Mutations in a nanobody designed against the ribonuclease VapC

The starting design was a 117-residue nanobody modelled against VapC, a bacterial ribonuclease. All structures and changes in binding described here were computed, and none was measured.

Target sequence: MIFVDASALIAIITGEPGADLLADRLESDVDRLCSAMSVWETVAGLSRSYSFAPAAAQLHVERFRAALRLRLVVMGEVEMNLALEAYGRYGRGCHKAALNMGNCFAYGCARAHGARLLYLGEDFAQTDLAWAE

Starting nanobody sequence: EVQLVESGGGLVQPGGSLRLSCAASGGIDDLSMMGWFRQAPGKEREFVAAIIWADGSTAYADSVKGRFTISADNSKNTAYLQMNSLKPEDTAVYYCAKRGVLRGPDWGQGTLVTVSS

Predicted starting complex, target first:
């Protein structure tokens, strides 16, 4: 079970360096999760980095979600409590990982479902959800 | 594996126009994004323009907006970059790229565009 962070989904859609490794990891498990926040952040990221209109970016992300069979999970009280725990432990001002709100909810969702966290970059690599082979 | 064949590069005067073409050997679908990147001497490769194959939505770097137009011909599996009002700072090797669902990008070999008097 893999929870896909926006950083990984953006990298996969755009083909950033490291995207092939993320694709290998994603292909290793057919049980794939995302959240409304991950989708929103992916659309916003494509809109800012490539100047796609938000509606065009949203349609493209929706096609990717369908093709990759990403199941959208609810962010409820359990996920909120785990995201707040992540903020206290790894948040900006508390830890070198310096997790923001979106990071903390990705962490919380992954922990709530017992999923591995798929990401690109340094933030999550400095947490207890760092990807291990 | 997709092969990308680029054409249309060359020498042009400032204010001139060129049209670049990128023909793909196959493997283009609704999840495909095709684009152009460029690399000037001593600089990193930078984004120029992209098109979403499914609906023709386009995006441009700020430096080329209003001057460059990306388009696609689905029947020929070909993307085009129309470059108008060319400036010396547009001088670079232009690379076509194709991005699929999980893999890529696939890159062309590059075509040199020189803008000089």
């Amino acid at each position: 079970m893999i929870f896909v962070d926006a950083s990984a989904l953006i990298a996969i859609i755009t083909g950033e360096p490291g995207a092939d490794l993320l694709a290998d990891r994603l292909e290793s498990d057919v049980d794939r999760l995302c959240s409304a926040m991950s989708v929103w952040e992916t659309v916003a990221g494509l809109s800012r980095s490539y100047s796609f209109a938000p509606a065009a970016a949203q349609l493209h992300v929706e096609r990717f979600r369908a093709a990759l069979r990403l199941r959208l999970v609810v962010m409820g009280e359990v996920e909120m409590n785990l995201a707040l725990e992540a903020y206290g432990r790894y948040g900006r001002g508390c830890h070198k990982a310096a997790l923001n709100m979106g990071n903390c909810f990705a962490y919380g969702c992954a922990r709530a479902h017992g999923a591995r966290l798929l990401y690109l970059g340094e933030d999550f690599a400095q947490t207890d959800l760092a990807w291990a082979e | 594996e997709v092969q990308l064949v680029e054409s249309g590069g060359g020498l042009v005067q400032p204010g001139g126009s060129l049209r670049l073409s990128c023909a793909a050997s196959g493997g283009i679908d609704d999840l495909s994004m095709m684009g152009w990147f460029r690399q000037a001497p001593g600089k990193e490769r930078e984004f120029v323009a992209a098109i979403i194959w499914a609906d023709g939505s386009t995006a441009y770097a700020d430096s080329v907006k209003g001057r460059f137009t990306i388009s696609a011909d689905n029947s020929k599996n070909t993307a085009y970059l129309q470059m108008n009002s060319l400036k010396p700072e547009d001088t670079a090797v232009y690379y076509c790229a194709k991005r699929g669902v999980l893999r890529g990008p696939d890159w062309g070999q590059g075509t040199l565009v020189t803008v000089s008097s």

Residues are numbered sequentially along each chain, without an antibody numbering scheme. The nanobody's CDR3 lay across the target's I12 to G15, the helix carrying acidic D20, D24 and E27, and hydrophobic F64 and L68. CDR1, CDR2 and the framework met the target's Y50 and F52 and the helix running through H60, R63 and A67, where binder D55 formed a salt bridge with R63. Each trial mutated the current lead, initially this design, and was compared with it.

(1) The first trial combined A59S in CDR2 with G100T in CDR3. The alanine had packed on target F52, and the glycine had grazed target F64. The pair was a predicted loser for binding. No reliable pose emerged, so neither the added polarity at 59 nor the added bulk at 100 could be singled out.

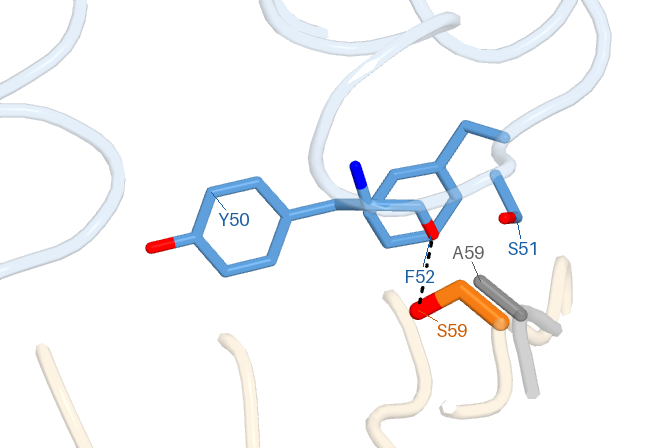
A59S beside target Y50, S51 and F52, with the old side chain gray, the new one orange and target residues blue, as in all close-ups. Dashes in these pictures mark polar contacts in a single prediction; a bond that most other predictions lack is treated as absent in the text.

(2) G56R replaced a CDR2 glycine that had no stable contact with the target. The mutation spared predicted affinity, and the lead was kept. The arginine also found no lasting partner, suggesting that this position lay outside the interface.

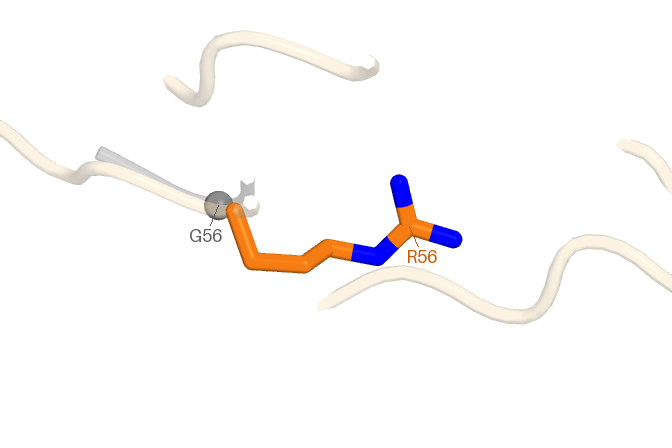
G56R, with no target residue close enough to be drawn.

(3) A54Y in CDR2 was paired with G104D in CDR3. The alanine had rested on target R63, and the glycine had brushed target G15 and D20. Together the mutations strongly disfavored modelled binding, and the variant could not be placed with confidence. Tyrosine may have crowded R63, or aspartate may have been repelled by the acidic helix.

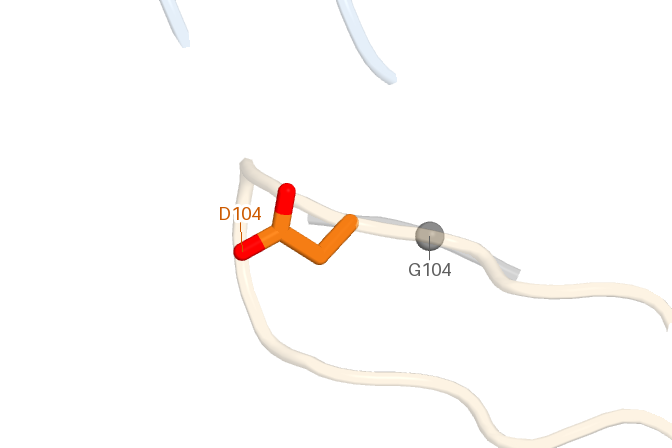
G104D laid onto the earlier design's pose, with no target residue near enough to show.

(4) S57K and A59V both altered CDR2, where the serine had lightly touched target F52 and A56 and the alanine had packed on F52. The variant was predicted to behave as a compromised binder. Its pose was uncertain, leaving crowding near F52 as only a possible explanation.

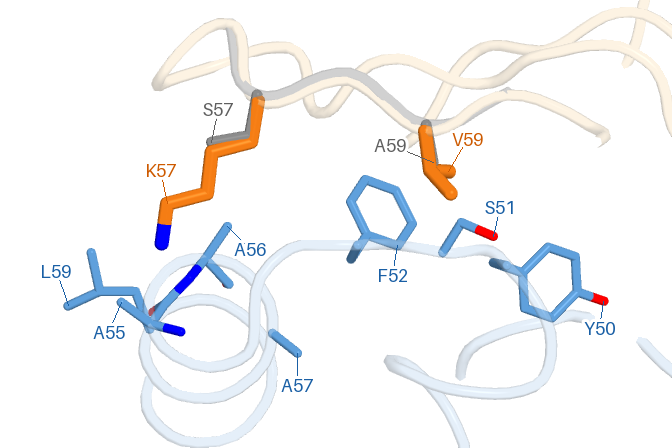
S57K and A59V laid onto the earlier design's pose, near target Y50 to F52 and A56.

(5) L31S replaced the CDR1 leucine that lay against target R63, F64 and A67. Computationally, the variant bound less favorably than the current lead. Serine made no stable contact and the pose shifted: binder M33 moved from target F52 to H60, F47 from Y50 to F52, and I52 left F52 and gained R63. Hydrophobic packing at 31 probably helped hold the nanobody in register.

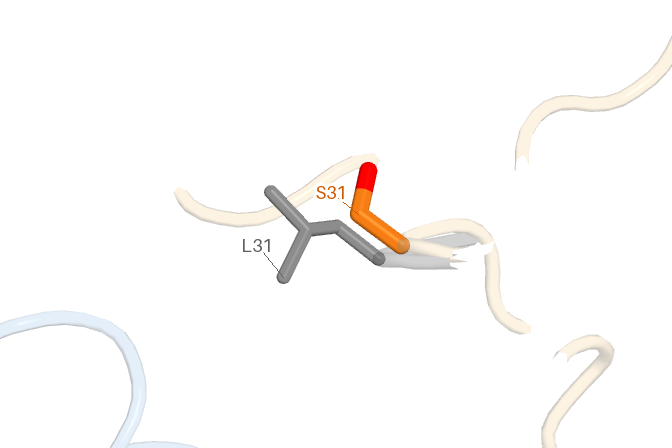
L31S, with the old binder laid onto the new pose and no target residue close enough to be drawn.

(6) L31F and G100K enlarged two binder residues near target F64, the leucine having also packed on R63 and A67. This pair was a loser for predicted binding. No dependable pose was found; either side chain may have been too large for the space.

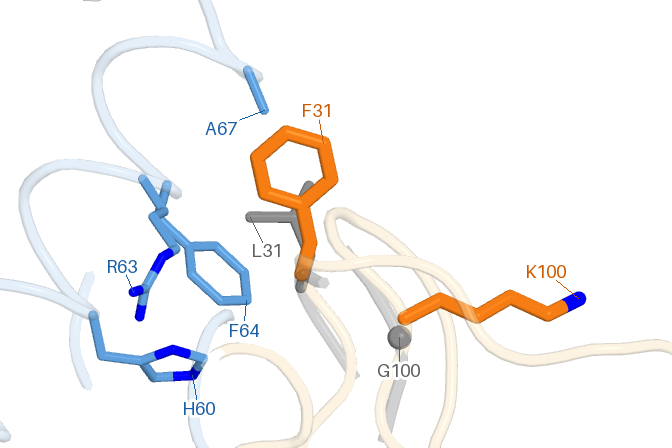
L31F and G100K with target H60, R63, F64 and A67.

(7) L31V was combined with R99K in CDR3. The leucine had packed on target R63, F64 and A67, while the arginine had hydrogen-bonded to the backbone of target I12 and packed on T14 and G15. The mutations boosted predicted affinity, and both entered the lead. Valine retained R63 and F64, and lysine kept the arginine's contacts while adding I13. Each preserved its predecessor's chemistry in a smaller side chain that may have fitted better, but their contributions could not be separated.

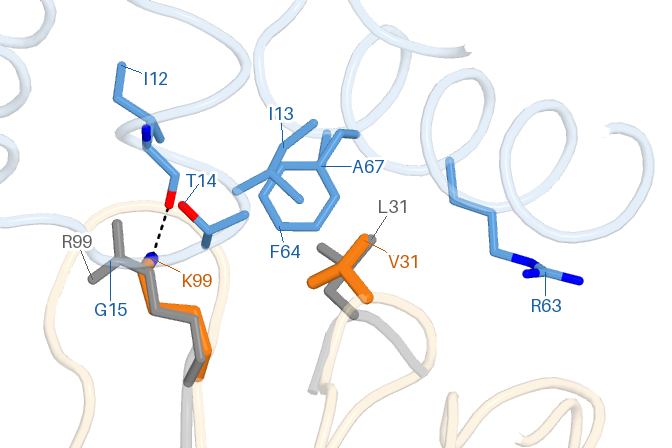
L31V and R99K with target I12 to G15, R63, F64 and A67.

(8) S57K was tried again, now with T58Y. Both original CDR2 residues had skimmed target F52, and the serine also A56. These mutations disfavored modelled binding. Lysine packed on A56 and tyrosine still only grazed F52, so the contacts did not explain the decline.

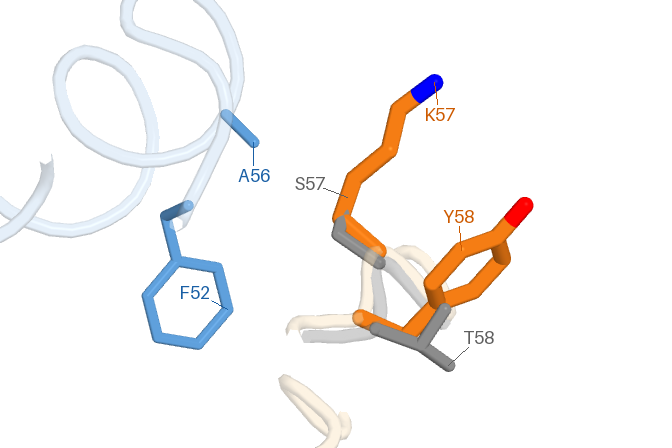
S57K and T58Y with target F52 and A56.

(9) V101L lengthened a CDR3 side chain that, in the current lead, packed only on target L68. The variant was predicted to be an improved binder and became the lead. Leucine reached F64 and A67 as well as L68, and its extra carbon probably buried more of this hydrophobic helix face.

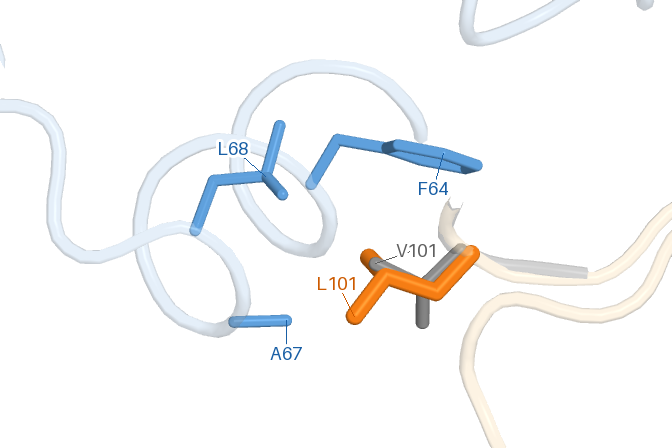
V101L with target F64, A67 and L68.

(10) K99L replaced the lysine that hydrogen-bonded to the backbone of target I12 and packed along I13 to G15. Computationally, the variant bound far less favorably than the current lead. Leucine lost these contacts and touched target F52 instead. Backbone carbonyls accept hydrogen bonds, which a leucine side chain cannot donate, so the loop had probably lost an anchor.

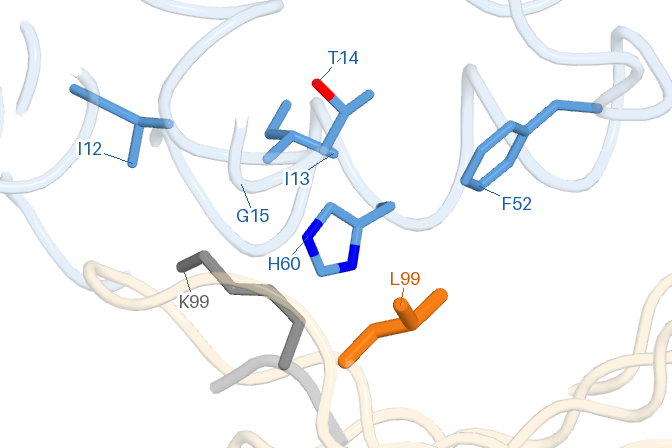
K99L with target I12 to G15, F52 and H60.

(11) T58V exchanged a hydroxyl for a methyl group at a CDR2 residue that scarcely touched target F52. The change was neutral for predicted binding and was not adopted. Valine's contact was equally faint, suggesting that the hydroxyl had contributed little.

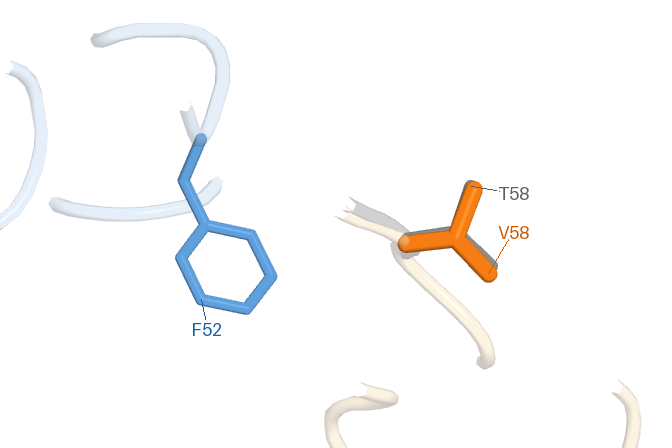
T58V beside target F52.

(12) K99H put a histidine in place of the lysine bound along target I12 to G15. The mutation spared modelled affinity, and lysine stayed in the lead. Histidine packed on T14 and hydrogen-bonded to its backbone, although binder M33 lost contact with target H60. A donor to this stretch of backbone seemed to matter more than a full positive charge.

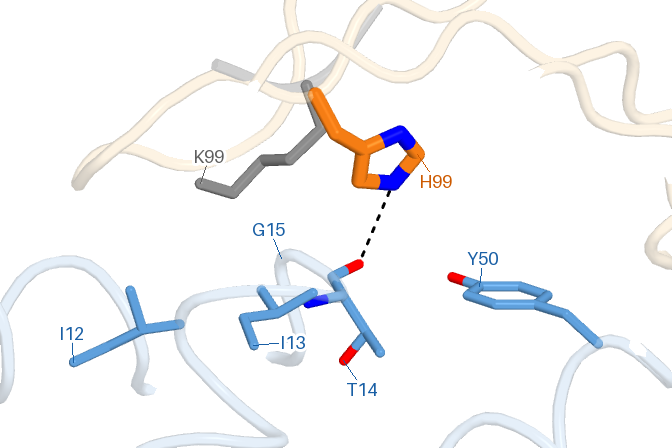
K99H with target I12 to G15 and Y50.

(13) K99R restored the original arginine and was paired with G104L. The lysine had bound target I12 to G15, and the glycine had grazed G15 and D20. The combination strongly disfavored predicted binding. Arginine hydrogen-bonded to the backbone of T14, while leucine only brushed D20. Binder R103 lost its hydrogen bond to the D20 backbone and its packing on A23, and binder M33 left H60. Since arginine still supplied a donor, distortion of CDR3 by leucine was the likelier, though unproven, cause.

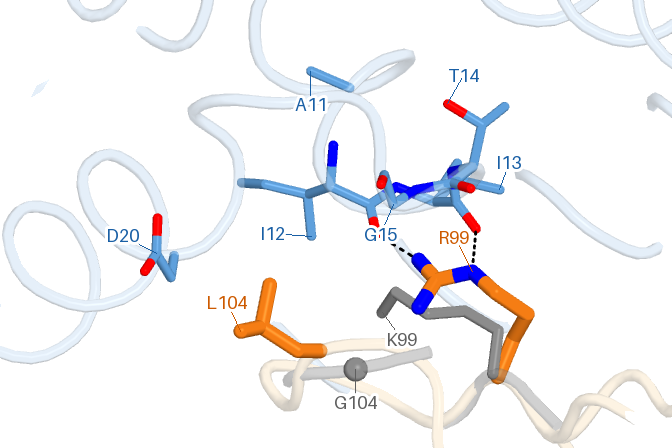
K99R and G104L with target A11 to G15 and D20.

(14) A59S returned alongside L102I in CDR3. The alanine had packed on target S51 and F52, and the leucine on target A23, E27 and L68. The variant was modelled as a compromised binder. Serine hydrogen-bonded to the backbone of Y50 and kept F52, and isoleucine added L26, but binder A50 lost its packing on F52. That loss may have outweighed the new contacts.

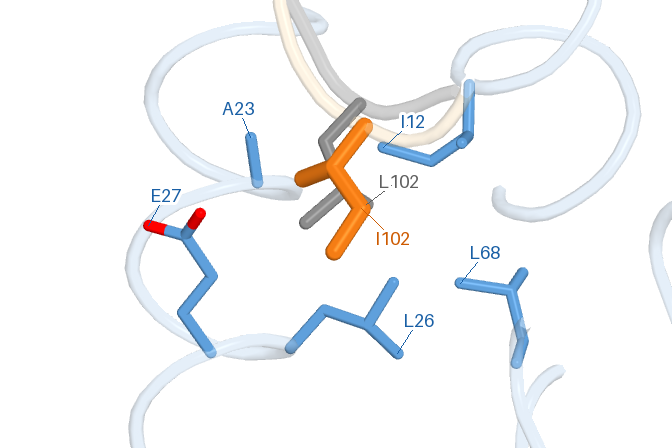
L102I with target I12, A23, L26, E27 and L68.

(15) A59G was combined with R103Y in CDR3. The alanine had packed on target S51 and F52; the arginine had formed salt bridges with target D24 and E27, hydrogen-bonded to the D20 backbone and touched A23. Computationally, the variant bound more favorably than the current lead and replaced it. Tyrosine lay on D20, A23 and E27 and hydrogen-bonded to D24 and E27, while glycine only skimmed Y50 to F52. Backbone hydrogen bonds appeared from binder Y60 to target S51 and from binder G104 to target D20, though binder M33 left H60. Glycine may have allowed a closer approach, and tyrosine may have offset the lost salt bridges with its ring and hydroxyl, but neither was tested alone.

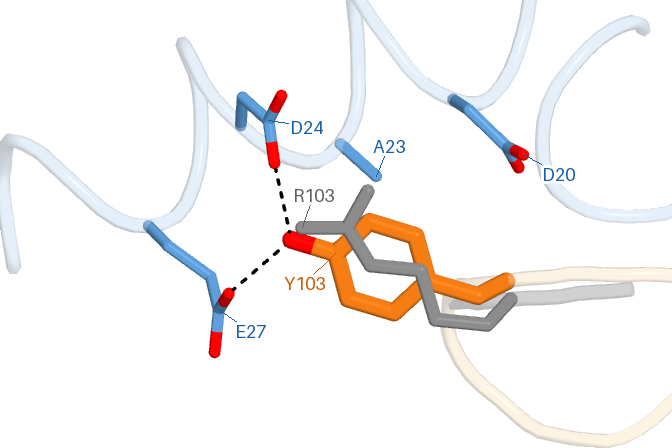
R103Y with target D20, A23, D24 and E27.

(16) G100F and Y103Q both altered CDR3. The glycine had grazed target F64, and the tyrosine had packed and hydrogen-bonded along the acidic helix. The pair was a predicted loser for binding. Neither new residue held a stable contact, and binder G104 lost its hydrogen bond to target D20. Bulk at 100 or removal of the ring at 103 could have loosened the loop.

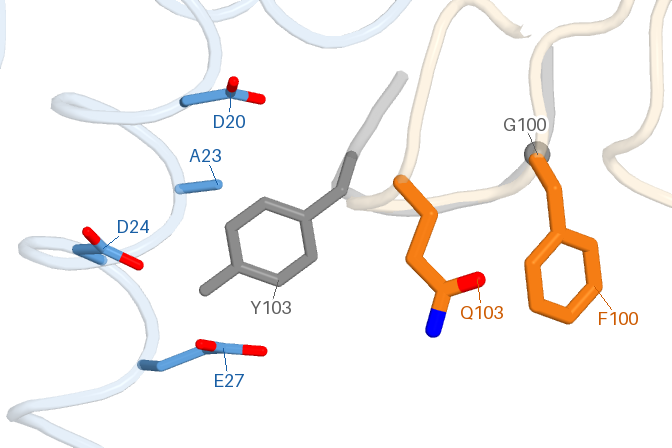
G100F and Y103Q with target D20, A23, D24 and E27.

(17) S57I and L101I introduced isoleucines where serine had brushed target F52 and A56 and leucine had covered target F64, A67 and L68. The mutations compromised predicted affinity. Binder I57 packed on A56 and I101 kept the leucine's partners, so the contacts offered no clear reason.

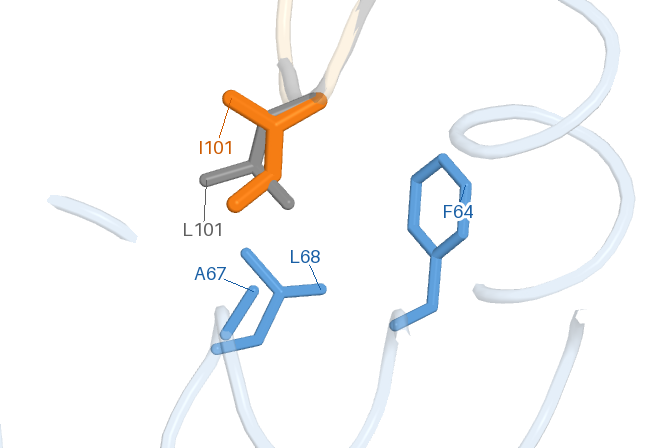
L101I with target F64, A67 and L68.

(18) V31I and L102W enlarged the valine resting on target R63 and F64 and the leucine resting on target A23, E27 and L68. Together they had a neutral influence on modelled binding, and the lead was unchanged. Isoleucine kept the same partners and tryptophan added target L26 and R32, but binder Y103 stopped packing on E27. The gains and the loss may have cancelled.

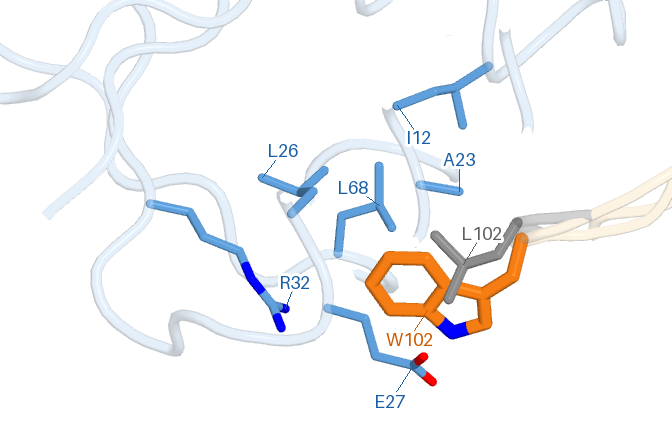
L102W with target I12, A23, L26, E27, R32 and L68.

The best design overall was that of trial 15, carrying L31V, A59G, R99K, V101L and R103Y. It was predicted to bind far better than the starting design, with a confidently modelled interface.

Final nanobody sequence: EVQLVESGGGLVQPGGSLRLSCAASGGIDDVSMMGWFRQAPGKEREFVAAIIWADGSTGYADSVKGRFTISADNSKNTAYLQMNSLKPEDTAVYYCAKKGLLYGPDWGQGTLVTVSS

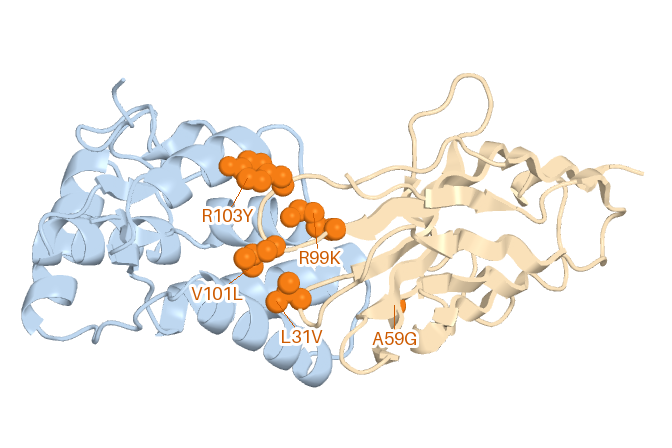
The final complex, with the target pale blue, the binder pale orange and side chains that differ from the start as orange spheres.

For this target, the predictions favored a hydrogen-bond donor at binder position 99, such as lysine or histidine, facing the backbone of target I12 to T14. They favored aliphatic side chains on the helix bearing target F64: valine or a similar residue at 31, and leucine at 101. Against the acidic helix, the best design placed leucine at 102 and tyrosine at 103. It also retained binder M33, F47, A50 and I52 around target Y50 and F52, and the salt bridge from D55 to target R63, although these were never varied.

The predictions argued most directly against serine at 31 and leucine at 99. Enlarging the binder's small residues at 54, 57, 59, 100 or 104 also accompanied poorer predicted binding, though always alongside a second mutation, so keeping them small was the tentative preference. Binder positions 56 and 58 offered no gain with the residues tried.